# Reshaping a minibinder around a Halorussus phenylalanine

A phenylalanine sat on one helix of the target, offering a greasy ring in a site otherwise rich in arginines. The target was a DUF7344 domain-containing protein from Halorussus, and the binder was a helical miniprotein of 94 residues. Every structure and every effect on binding described here came from computation, not experiment.

Target sequence: MADHSTEPPTDDSARVDAVFGAVSNPRRRYALYYLSDRGATDVETLSTVVAGWARTRADPSAVVTPEDREDVRVSLHHTHLPRLEREGFVRYDRETGEVELAEMPDLLETVLTRSLDQRRRETGPGSRRSSDWHDSKTDDAP

Starting binder: PSLRARAVRRLRSIKPDISRSLAEDFIDFFLDELEEAIERIEEEEDEEEREEIIGDFYEMFLDLAEELFGLNDEQADEFGEFQEEVYRELLRRR

Here is the predicted structure of the unmutated complex.
Amino acid sequence: MADHSTEPPTDDSARVDAVFGAVSNPRRRYALYYLSDRGATDVETLSTVVAGWARTRADPSAVVTPEDREDVRVSLHHTHLPRLEREGFVRYDRETGEVELAEMPDLLETVLTRSLDQRRRETGPGSRRSSDWHDSKTDDAP
Amino acid sequence: PSLRARAVRRLRSIKPDISRSLAEDFIDFFLDELEEAIERIEEEEDEEEREEIIGDFYEMFLDLAEELFGLNDEQADEFGEFQEEVYRELLRRR
Repeated sequence: MADHSTEPPTDDSARVDAVFGAVSNPRRRYALYYLSDRGATDVETLSTVVAGWARTRADPSAVVTPEDREDVRVSLHHTHLPRLEREGFVRYDRETGEVELAEMPDLLETVLTRSLDQRRRETGPGSRRSSDWHDSKTDDAP
Repeated sequence: PSLRARAVRRLRSIKPDISRSLAEDFIDFFLDELEEAIERIEEEEDEEEREEIIGDFYEMFLDLAEELFGLNDEQADEFGEFQEEVYRELLRRR
């Protein structure tokens, strides 16, 4: 009865460190944005999405090249997904390429939500949805 | 020294008990988010909206810093000054 799966001490300091370690890098942050919305994906799709987000930030008219996606995929596979998995935020199956959101602490969710709101142009409470896509012009110009 | 190095040092000066690694991660996140806010500001023509963007940024990061580091009122004032100094420096580099 002494079987203790000894949980590592989880105090506020360790949790804060893990959260900010996760969000301090843009590729990890973009991956978490996507996973928080989708729950699960595969590393190929995730690489494309993350590369797209980074590329569009630099140049809204840019398109993702195969080289962009491959650079992201390598970093996700060797560095970022293992780090997120070590902290318990995702599960990454290296053999199948499957990536799942695992734990999303309240602090991490708050940080990602606030950060995402900062990046998107706030147009007010849901007033503009798709009804303005007939808008003549800059139909997607951010 | 780089802006990053100075910002990390300034944060640890405001609250000396912040570990170096946490301060570095916080500053990396802070700087990246501030550059994003500046890009949004540069695309915005309405001055009132530009002020809202940077004001919302300052409030978000002050709230985070107070929660994470337990800043007293004087330290919160110093953090606010720090944010404005970094913002001005990033604008100068453009």

The binder's second helix laid Leu22, Phe26 and Phe29 against that ring, the target's Phe20. Farther along, its Asp32, Glu33 and Glu36 paired with target arginines, while its third helix added Met60 and Leu68. Every mutation below was made in the binder, on the best design so far, which I call the template.

## Glutamate 33 to arginine

This mutation was predicted to destabilize the complex. Glu33, in the second helix, had formed salt bridges with the target's Arg29 and Arg119 and a hydrogen bond to its Ser115. Arginine found no steady partner, and the binder shifted to a different pose, plausibly because a positive charge was unwelcome among the target's arginines. The template stayed as it was.

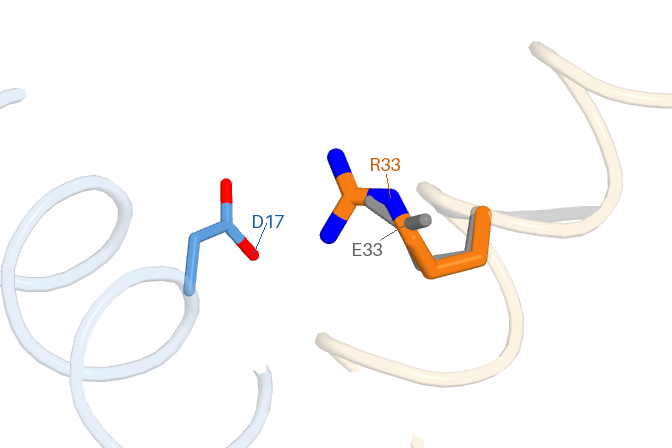
Glutamate 33 to arginine near the target's Asp17, with the old binder laid onto the new pose (old side chain gray, new orange, target residues blue). Throughout, dashed lines are the polar contacts of just the one model drawn; the discussion ignores those that don't recur across predictions.

## Phenylalanine 57 to histidine

Following this mutation, predicted binding was enhanced, and the variant became the template. Either ring at this third-helix position only grazed the target's Gln118. Elsewhere, the binder's Glu39 began packing against the target's Ala58, but the contacts offered no clear explanation for the gain.

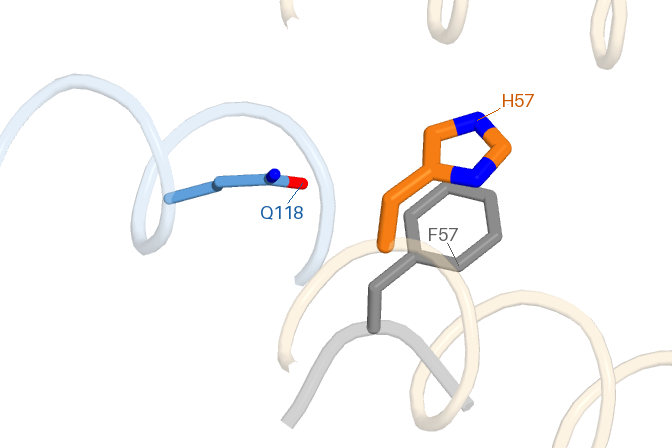
Phenylalanine 57 to histidine, with the target's Gln118.

## Leucine 22 to tryptophan and glutamate 52 to tyrosine

My read on this pair was a probable large loss in predicted affinity, so it was dropped. Leu22 had packed against the target's Val16 and Phe20, whereas tryptophan kept only Val16, perhaps being too bulky to settle beside the ring. In the third helix, tyrosine gave up Glu52's salt bridge to the target's Arg121 and made no steady contact. The binder's Glu36 gained bonds to the target's Arg29 and Tyr30, evidently too little to compensate.

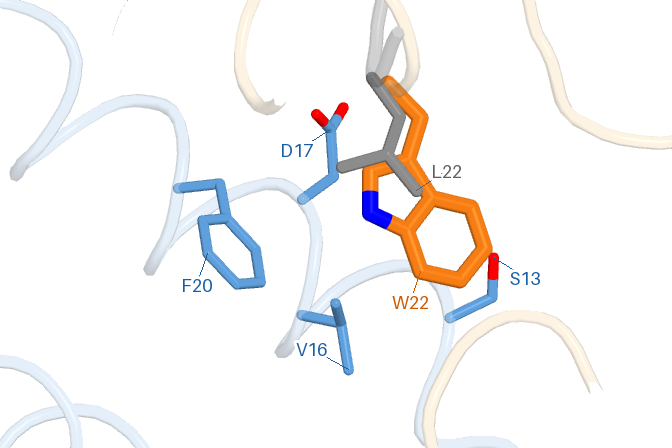
Leucine 22 to tryptophan, with the target's Ser13, Val16, Asp17 and Phe20.

## Phenylalanine 26 to glutamate and arginine 40 to lysine

Together, these mutations greatly destabilized the modelled complex and were discarded. Phe26 had rested on the target's Phe20, and Arg40 had hydrogen-bonded to the backbone of the target's Gln118. The variant could not be placed reliably. A charge against an aromatic face seemed the likelier culprit, though the shorter lysine may also have contributed.

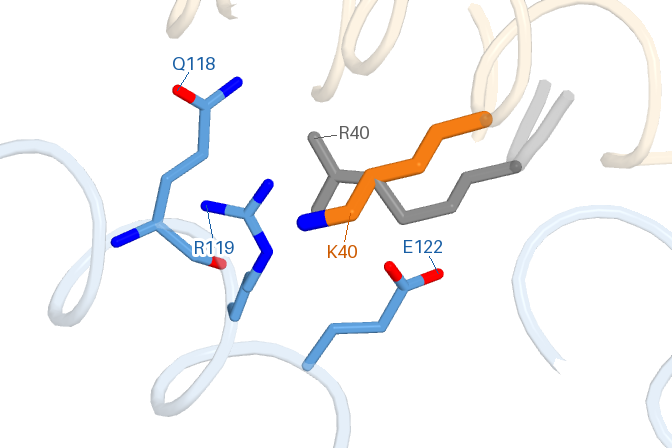
Arginine 40 to lysine, laid onto the earlier pose, with the target's Gln118, Arg119 and Glu122.

## Glutamate 35 to alanine, leucine 64 to aspartate and leucine 68 to methionine

After these mutations, predicted binding was sharply reduced, and the template stood. Glu35 had only brushed the target's Arg57, but the third-helix leucines had covered nonpolar ground: Leu64 on the target's Val111, and Leu68 on its Phe20 and Leu107. No convincing pose emerged. I suspected the cost of burying aspartate, although it was not tested alone.

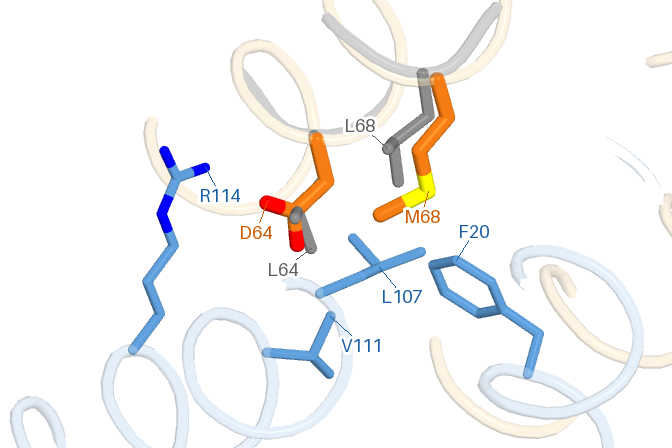
Leucine 68 to methionine and leucine 64 to aspartate, laid onto the earlier pose, with the target's Phe20, Leu107, Val111 and Arg114.

## Aspartate 25 to histidine, glutamate 52 to arginine and leucine 68 to tryptophan

I read this trio as a probable gain in computed affinity, and all three entered the template. Asp25 had packed against the target's Phe20, Gly21 and Ser24. Histidine kept Phe20 and Gly21 and added hydrogen bonds to the target's Asp17 and Arg83, a natural role for a ring that can both donate and accept them. The binder's Ser21 also bonded to Asp17.

Arg52 traded the salt bridge with the target's Arg121 for a hydrogen bond to that residue's backbone. Trp68 packed on the target's Val16 and Leu107, where leucine had touched Phe20 and Leu107. No single mutation could be given the credit.

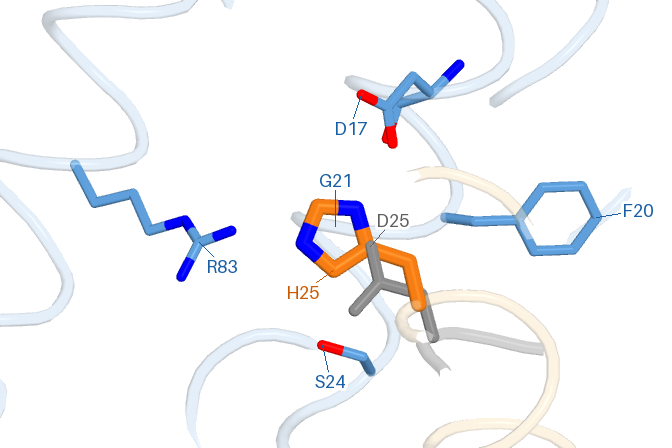
Aspartate 25 to histidine, with the target's Asp17, Phe20, Gly21, Ser24 and Arg83.

## Aspartate 32 to methionine, glutamate 33 to glutamine and leucine 64 to arginine

The predicted outcome was a severely destabilized complex, and none of these was kept. Asp32 had formed salt bridges with the target's Arg29 and Arg57, Glu33 had also paired with Arg29, and Leu64 had lightly touched the target's Val111. The variant had no trustworthy pose. It removed acids from a basic patch and put a charge beside a nonpolar one, and either could have been costly.

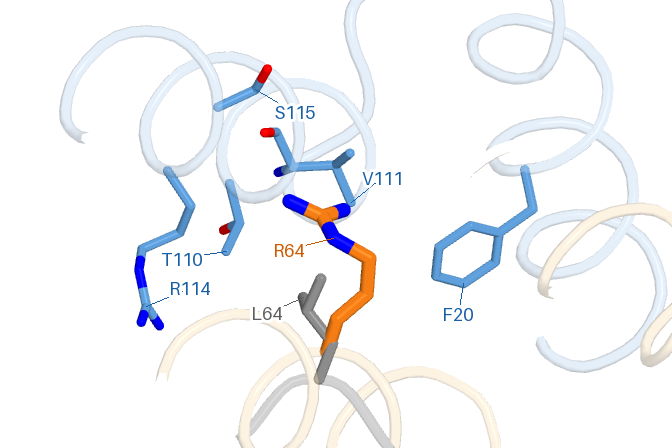
Leucine 64 to arginine, laid onto the earlier pose, with the target's Phe20, Thr110, Val111, Arg114 and Ser115.

## Leucine 22 to alanine and glutamate 33 to glutamine

Following these mutations, modelled binding fell steeply, leaving the template unchanged. Alanine still touched the target's Asp17 but lost leucine's packing on Val16 and Phe20. Glutamine only skimmed the target's Arg29 and Ser115, where glutamate had made a salt bridge and a hydrogen bond. The binder's Arg40 and Asp56 also lost hydrogen bonds to the target's Gln118. Because glutamine is nearly glutamate's shape, the missing bonds at 33 suggested a need for charge.

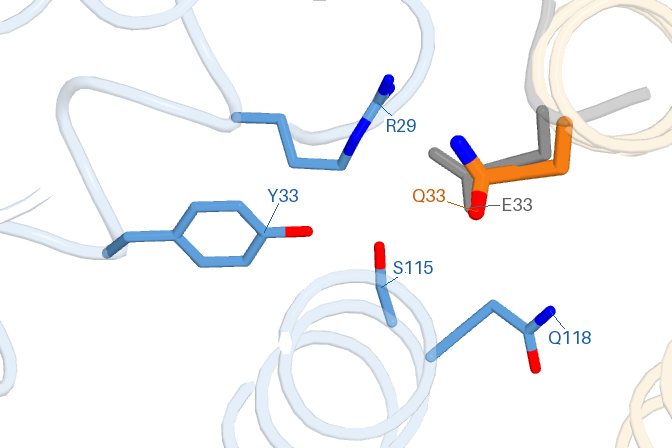
Glutamate 33 to glutamine, with the target's Arg29, Tyr33, Ser115 and Gln118.

## Histidine 25 to serine and glutamate 39 to aspartate

My read here was a probable loss in predicted affinity, and the pair was set aside. Serine still touched the target's Phe20 but lacked histidine's hydrogen bonds to Asp17 and Arg83. Asp39 packed on the target's Ala58 without Glu39's salt bridge to Arg57. Both side chains may simply have been too short.

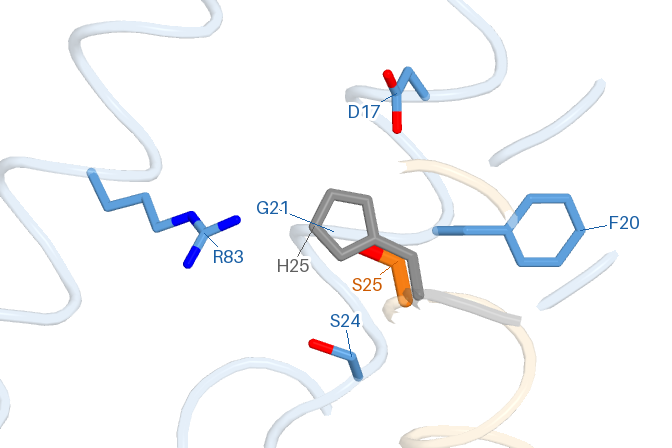
Histidine 25 to serine, with the target's Asp17, Phe20, Gly21, Ser24 and Arg83.

## Phenylalanine 29 to methionine, glutamate 36 to lysine and aspartate 63 to glutamine

This combination was computed to destabilize the complex greatly and was not carried forward. The binder's Phe29 had nestled among the target's Phe20, Val23, Arg29 and Val111. Glu36 and Asp63 had formed salt bridges with the target's Arg119 and Arg114, respectively. With the ring gone, one charge reversed and another neutralized, there were several possible reasons why no dependable pose appeared.

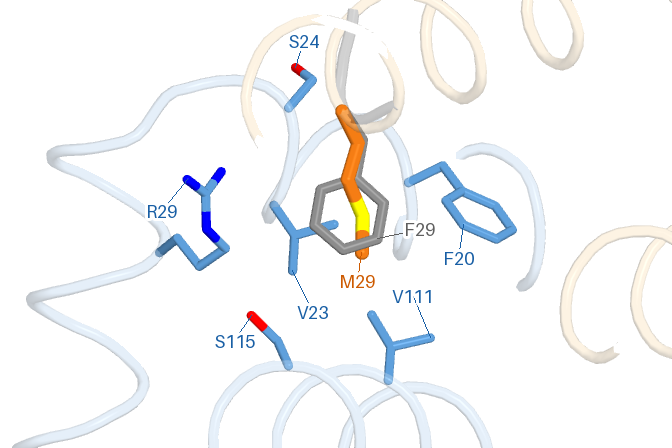
Phenylalanine 29 to methionine, laid onto the earlier pose, with the target's Phe20, Val23, Ser24, Arg29, Val111 and Ser115.

## Phenylalanine 29 to arginine, glutamate 39 to lysine and glutamate 49 to alanine

With these mutations, expected binding was greatly reduced, so the template was retained. Arginine put a positive charge into Phe29's largely nonpolar seat, beside the target's own Arg29. Lysine replaced the acid that had paired with the target's Arg57, while Glu49 had only grazed the target's Arg121 and Thr123. The pose was uncertain, and charge repulsion was one plausible cause.

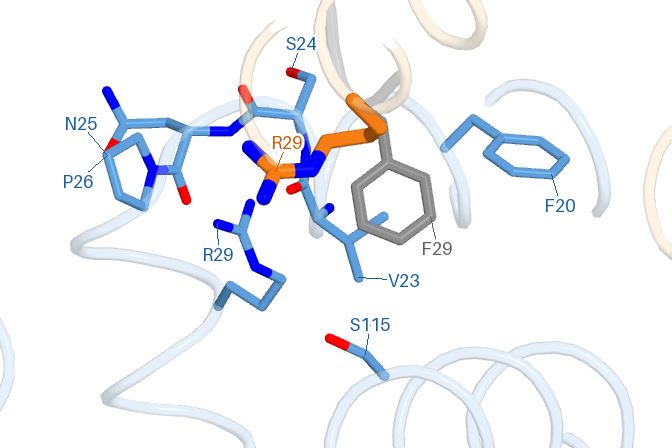
Phenylalanine 29 to arginine, laid onto the earlier pose, with target residues including Phe20, Val23, Pro26 and Arg29.

## Phenylalanine 29 to arginine, glutamate 49 to lysine and glutamate 59 to leucine

I read this variant as a probable large drop in modelled affinity, and it was rejected. Again, no reliable pose was found. Glu49 and Glu59 had been marginal contacts, near the target's Arg121 and Arg114, respectively. That pointed toward the loss of Phe29's packing, although removing acids near a basic surface could also have mattered.

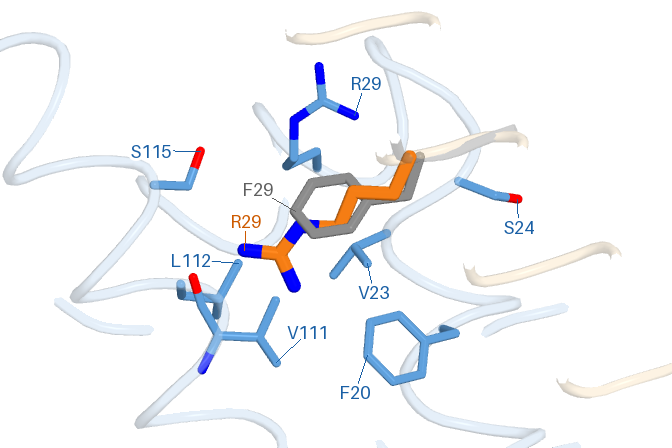
Phenylalanine 29 to arginine, laid onto the earlier pose, with target residues including Phe20, Val23, Arg29, Val111 and Leu112.

## Serine 21 to threonine and glutamate 39 to aspartate

These mutations strongly destabilized the predicted complex and were left behind. Threonine lost Ser21's hydrogen bond to the target's Asp17, and aspartate again lacked the salt bridge to the target's Arg57. The binder's His25 also lost its bonds to the side chains of the target's Asp17 and Arg83, bonding to the backbone of Gly21 instead. Threonine's extra methyl may have disturbed this network, but its effect was not isolated.

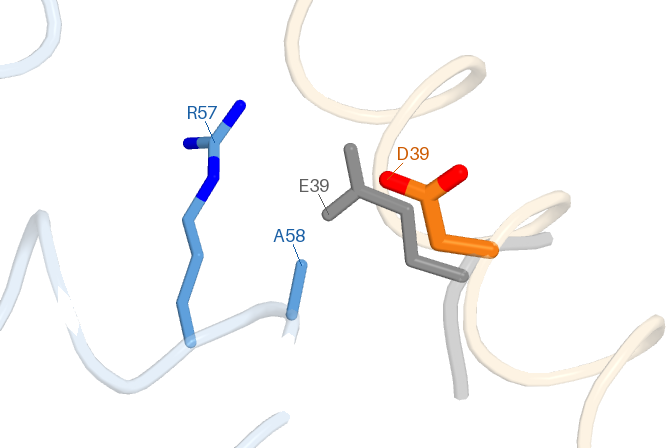
Glutamate 39 to aspartate, with the target's Arg57 and Ala58.

## Aspartate 56 to arginine and phenylalanine 69 to isoleucine

Following these third-helix mutations, computed binding was enhanced, and the variant became the template. Asp56 had formed a salt bridge with the target's Arg121 and, through its own backbone, a hydrogen bond to Gln118. Arginine instead bonded to the backbones of the target's Gln118 and Arg120, which suited a long hydrogen-bond donor. Ile69 just brushed the target's Phe20, where Phe69 had made no steady contact. Either mutation could have supplied the gain.

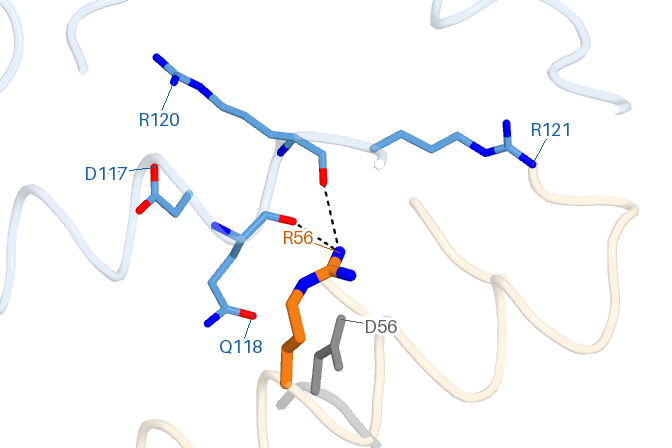
Aspartate 56 to arginine, with the target's Asp117, Gln118, Arg120 and Arg121.

## Aspartate 28 to histidine

My read on this mutation was a probable loss in predicted affinity, so Asp28 stayed. Both side chains at this second-helix position made only glancing contact with the target's Ser24, leaving the result unexplained by the contacts.

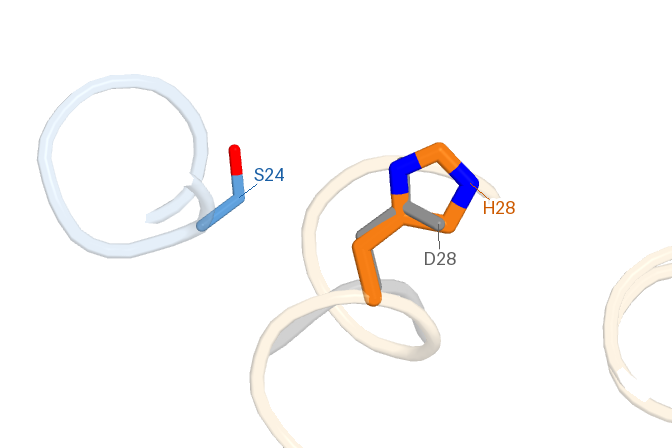
Aspartate 28 to histidine, with the target's Ser24.

## Phenylalanine 29 to tryptophan, glutamate 44 to asparagine and aspartate 46 to leucine

The modelled outcome was a far less stable complex, and the template held. Tryptophan touched the same target residues as Phe29. In the binder's loop, Asn44 lost Glu44's salt bridge to the target's Arg121, and Leu46 grazed the target's Glu122 where Asp46 had grazed Arg121. The binder's Arg40, Arg56 and Met60 all lost contacts with the target's Gln118, while Arg40 and Ile53 picked up Glu122. That rearrangement may have done the damage, though the larger ring could not be ruled out.

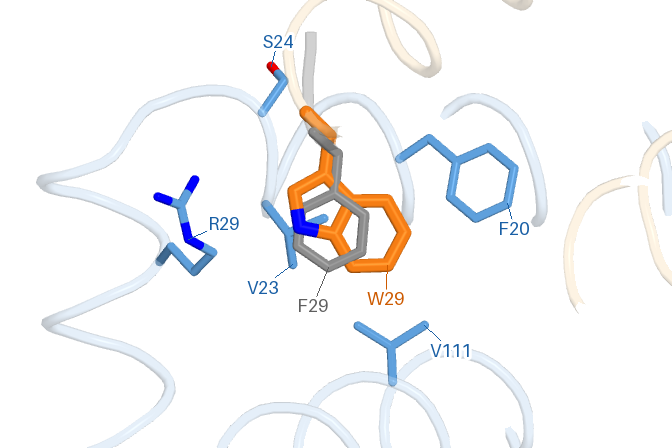
Phenylalanine 29 to tryptophan, with the target's Phe20, Val23, Ser24, Arg29 and Val111.

## The resulting design

The best design overall carried phenylalanine 57 to histidine, aspartate 25 to histidine, glutamate 52 to arginine, leucine 68 to tryptophan, aspartate 56 to arginine and phenylalanine 69 to isoleucine. It was predicted to bind far better than the starting binder, with a confidently modelled interface.

Final binder: PSLRARAVRRLRSIKPDISRSLAEHFIDFFLDELEEAIERIEEEEDEEERERIIGRHYEMFLDLAEEWIGLNDEQADEFGEFQEEVYRELLRRR

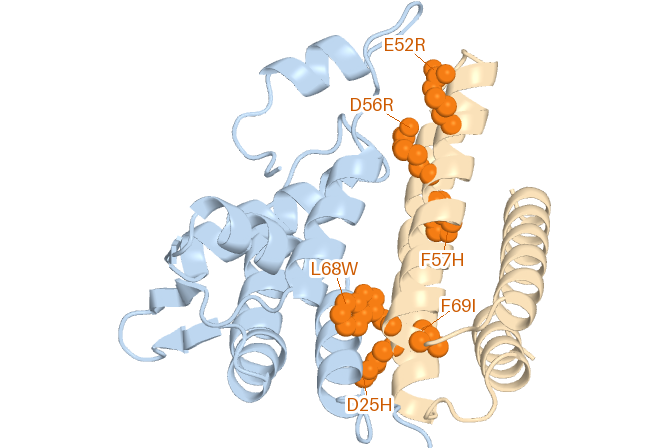
The whole final complex, with the target pale blue, the binder pale orange and side chains that differ from the start as orange spheres.

## What this target wanted

The predictions favored a nonpolar cover over the target's Phe20 and neighboring Val16, Val23, Leu107 and Val111, supplied by the binder's Leu22, Phe26, Phe29, Leu64 and Trp68. At its edge, they favored the binder's Ser21 and His25 hydrogen-bonding to the target's Asp17, with histidine also reaching Arg83.

They also favored acids at binder positions 32, 33, 36, 39, 44 and 63, facing the target's Arg29, Arg57, Arg114, Arg119 and Arg121, with glutamate's reach preferred at 39. Arginine suited binder positions 40 and 56, where it could bond to the target's backbone around Gln118.

Most of these preferences were inferred from combined mutations. On that evidence, the predictions argued against putting charges into the nonpolar cover, resizing Leu22, replacing Phe29, shortening the polar contacts, or removing the acids that faced the target's Arg29 and Arg57.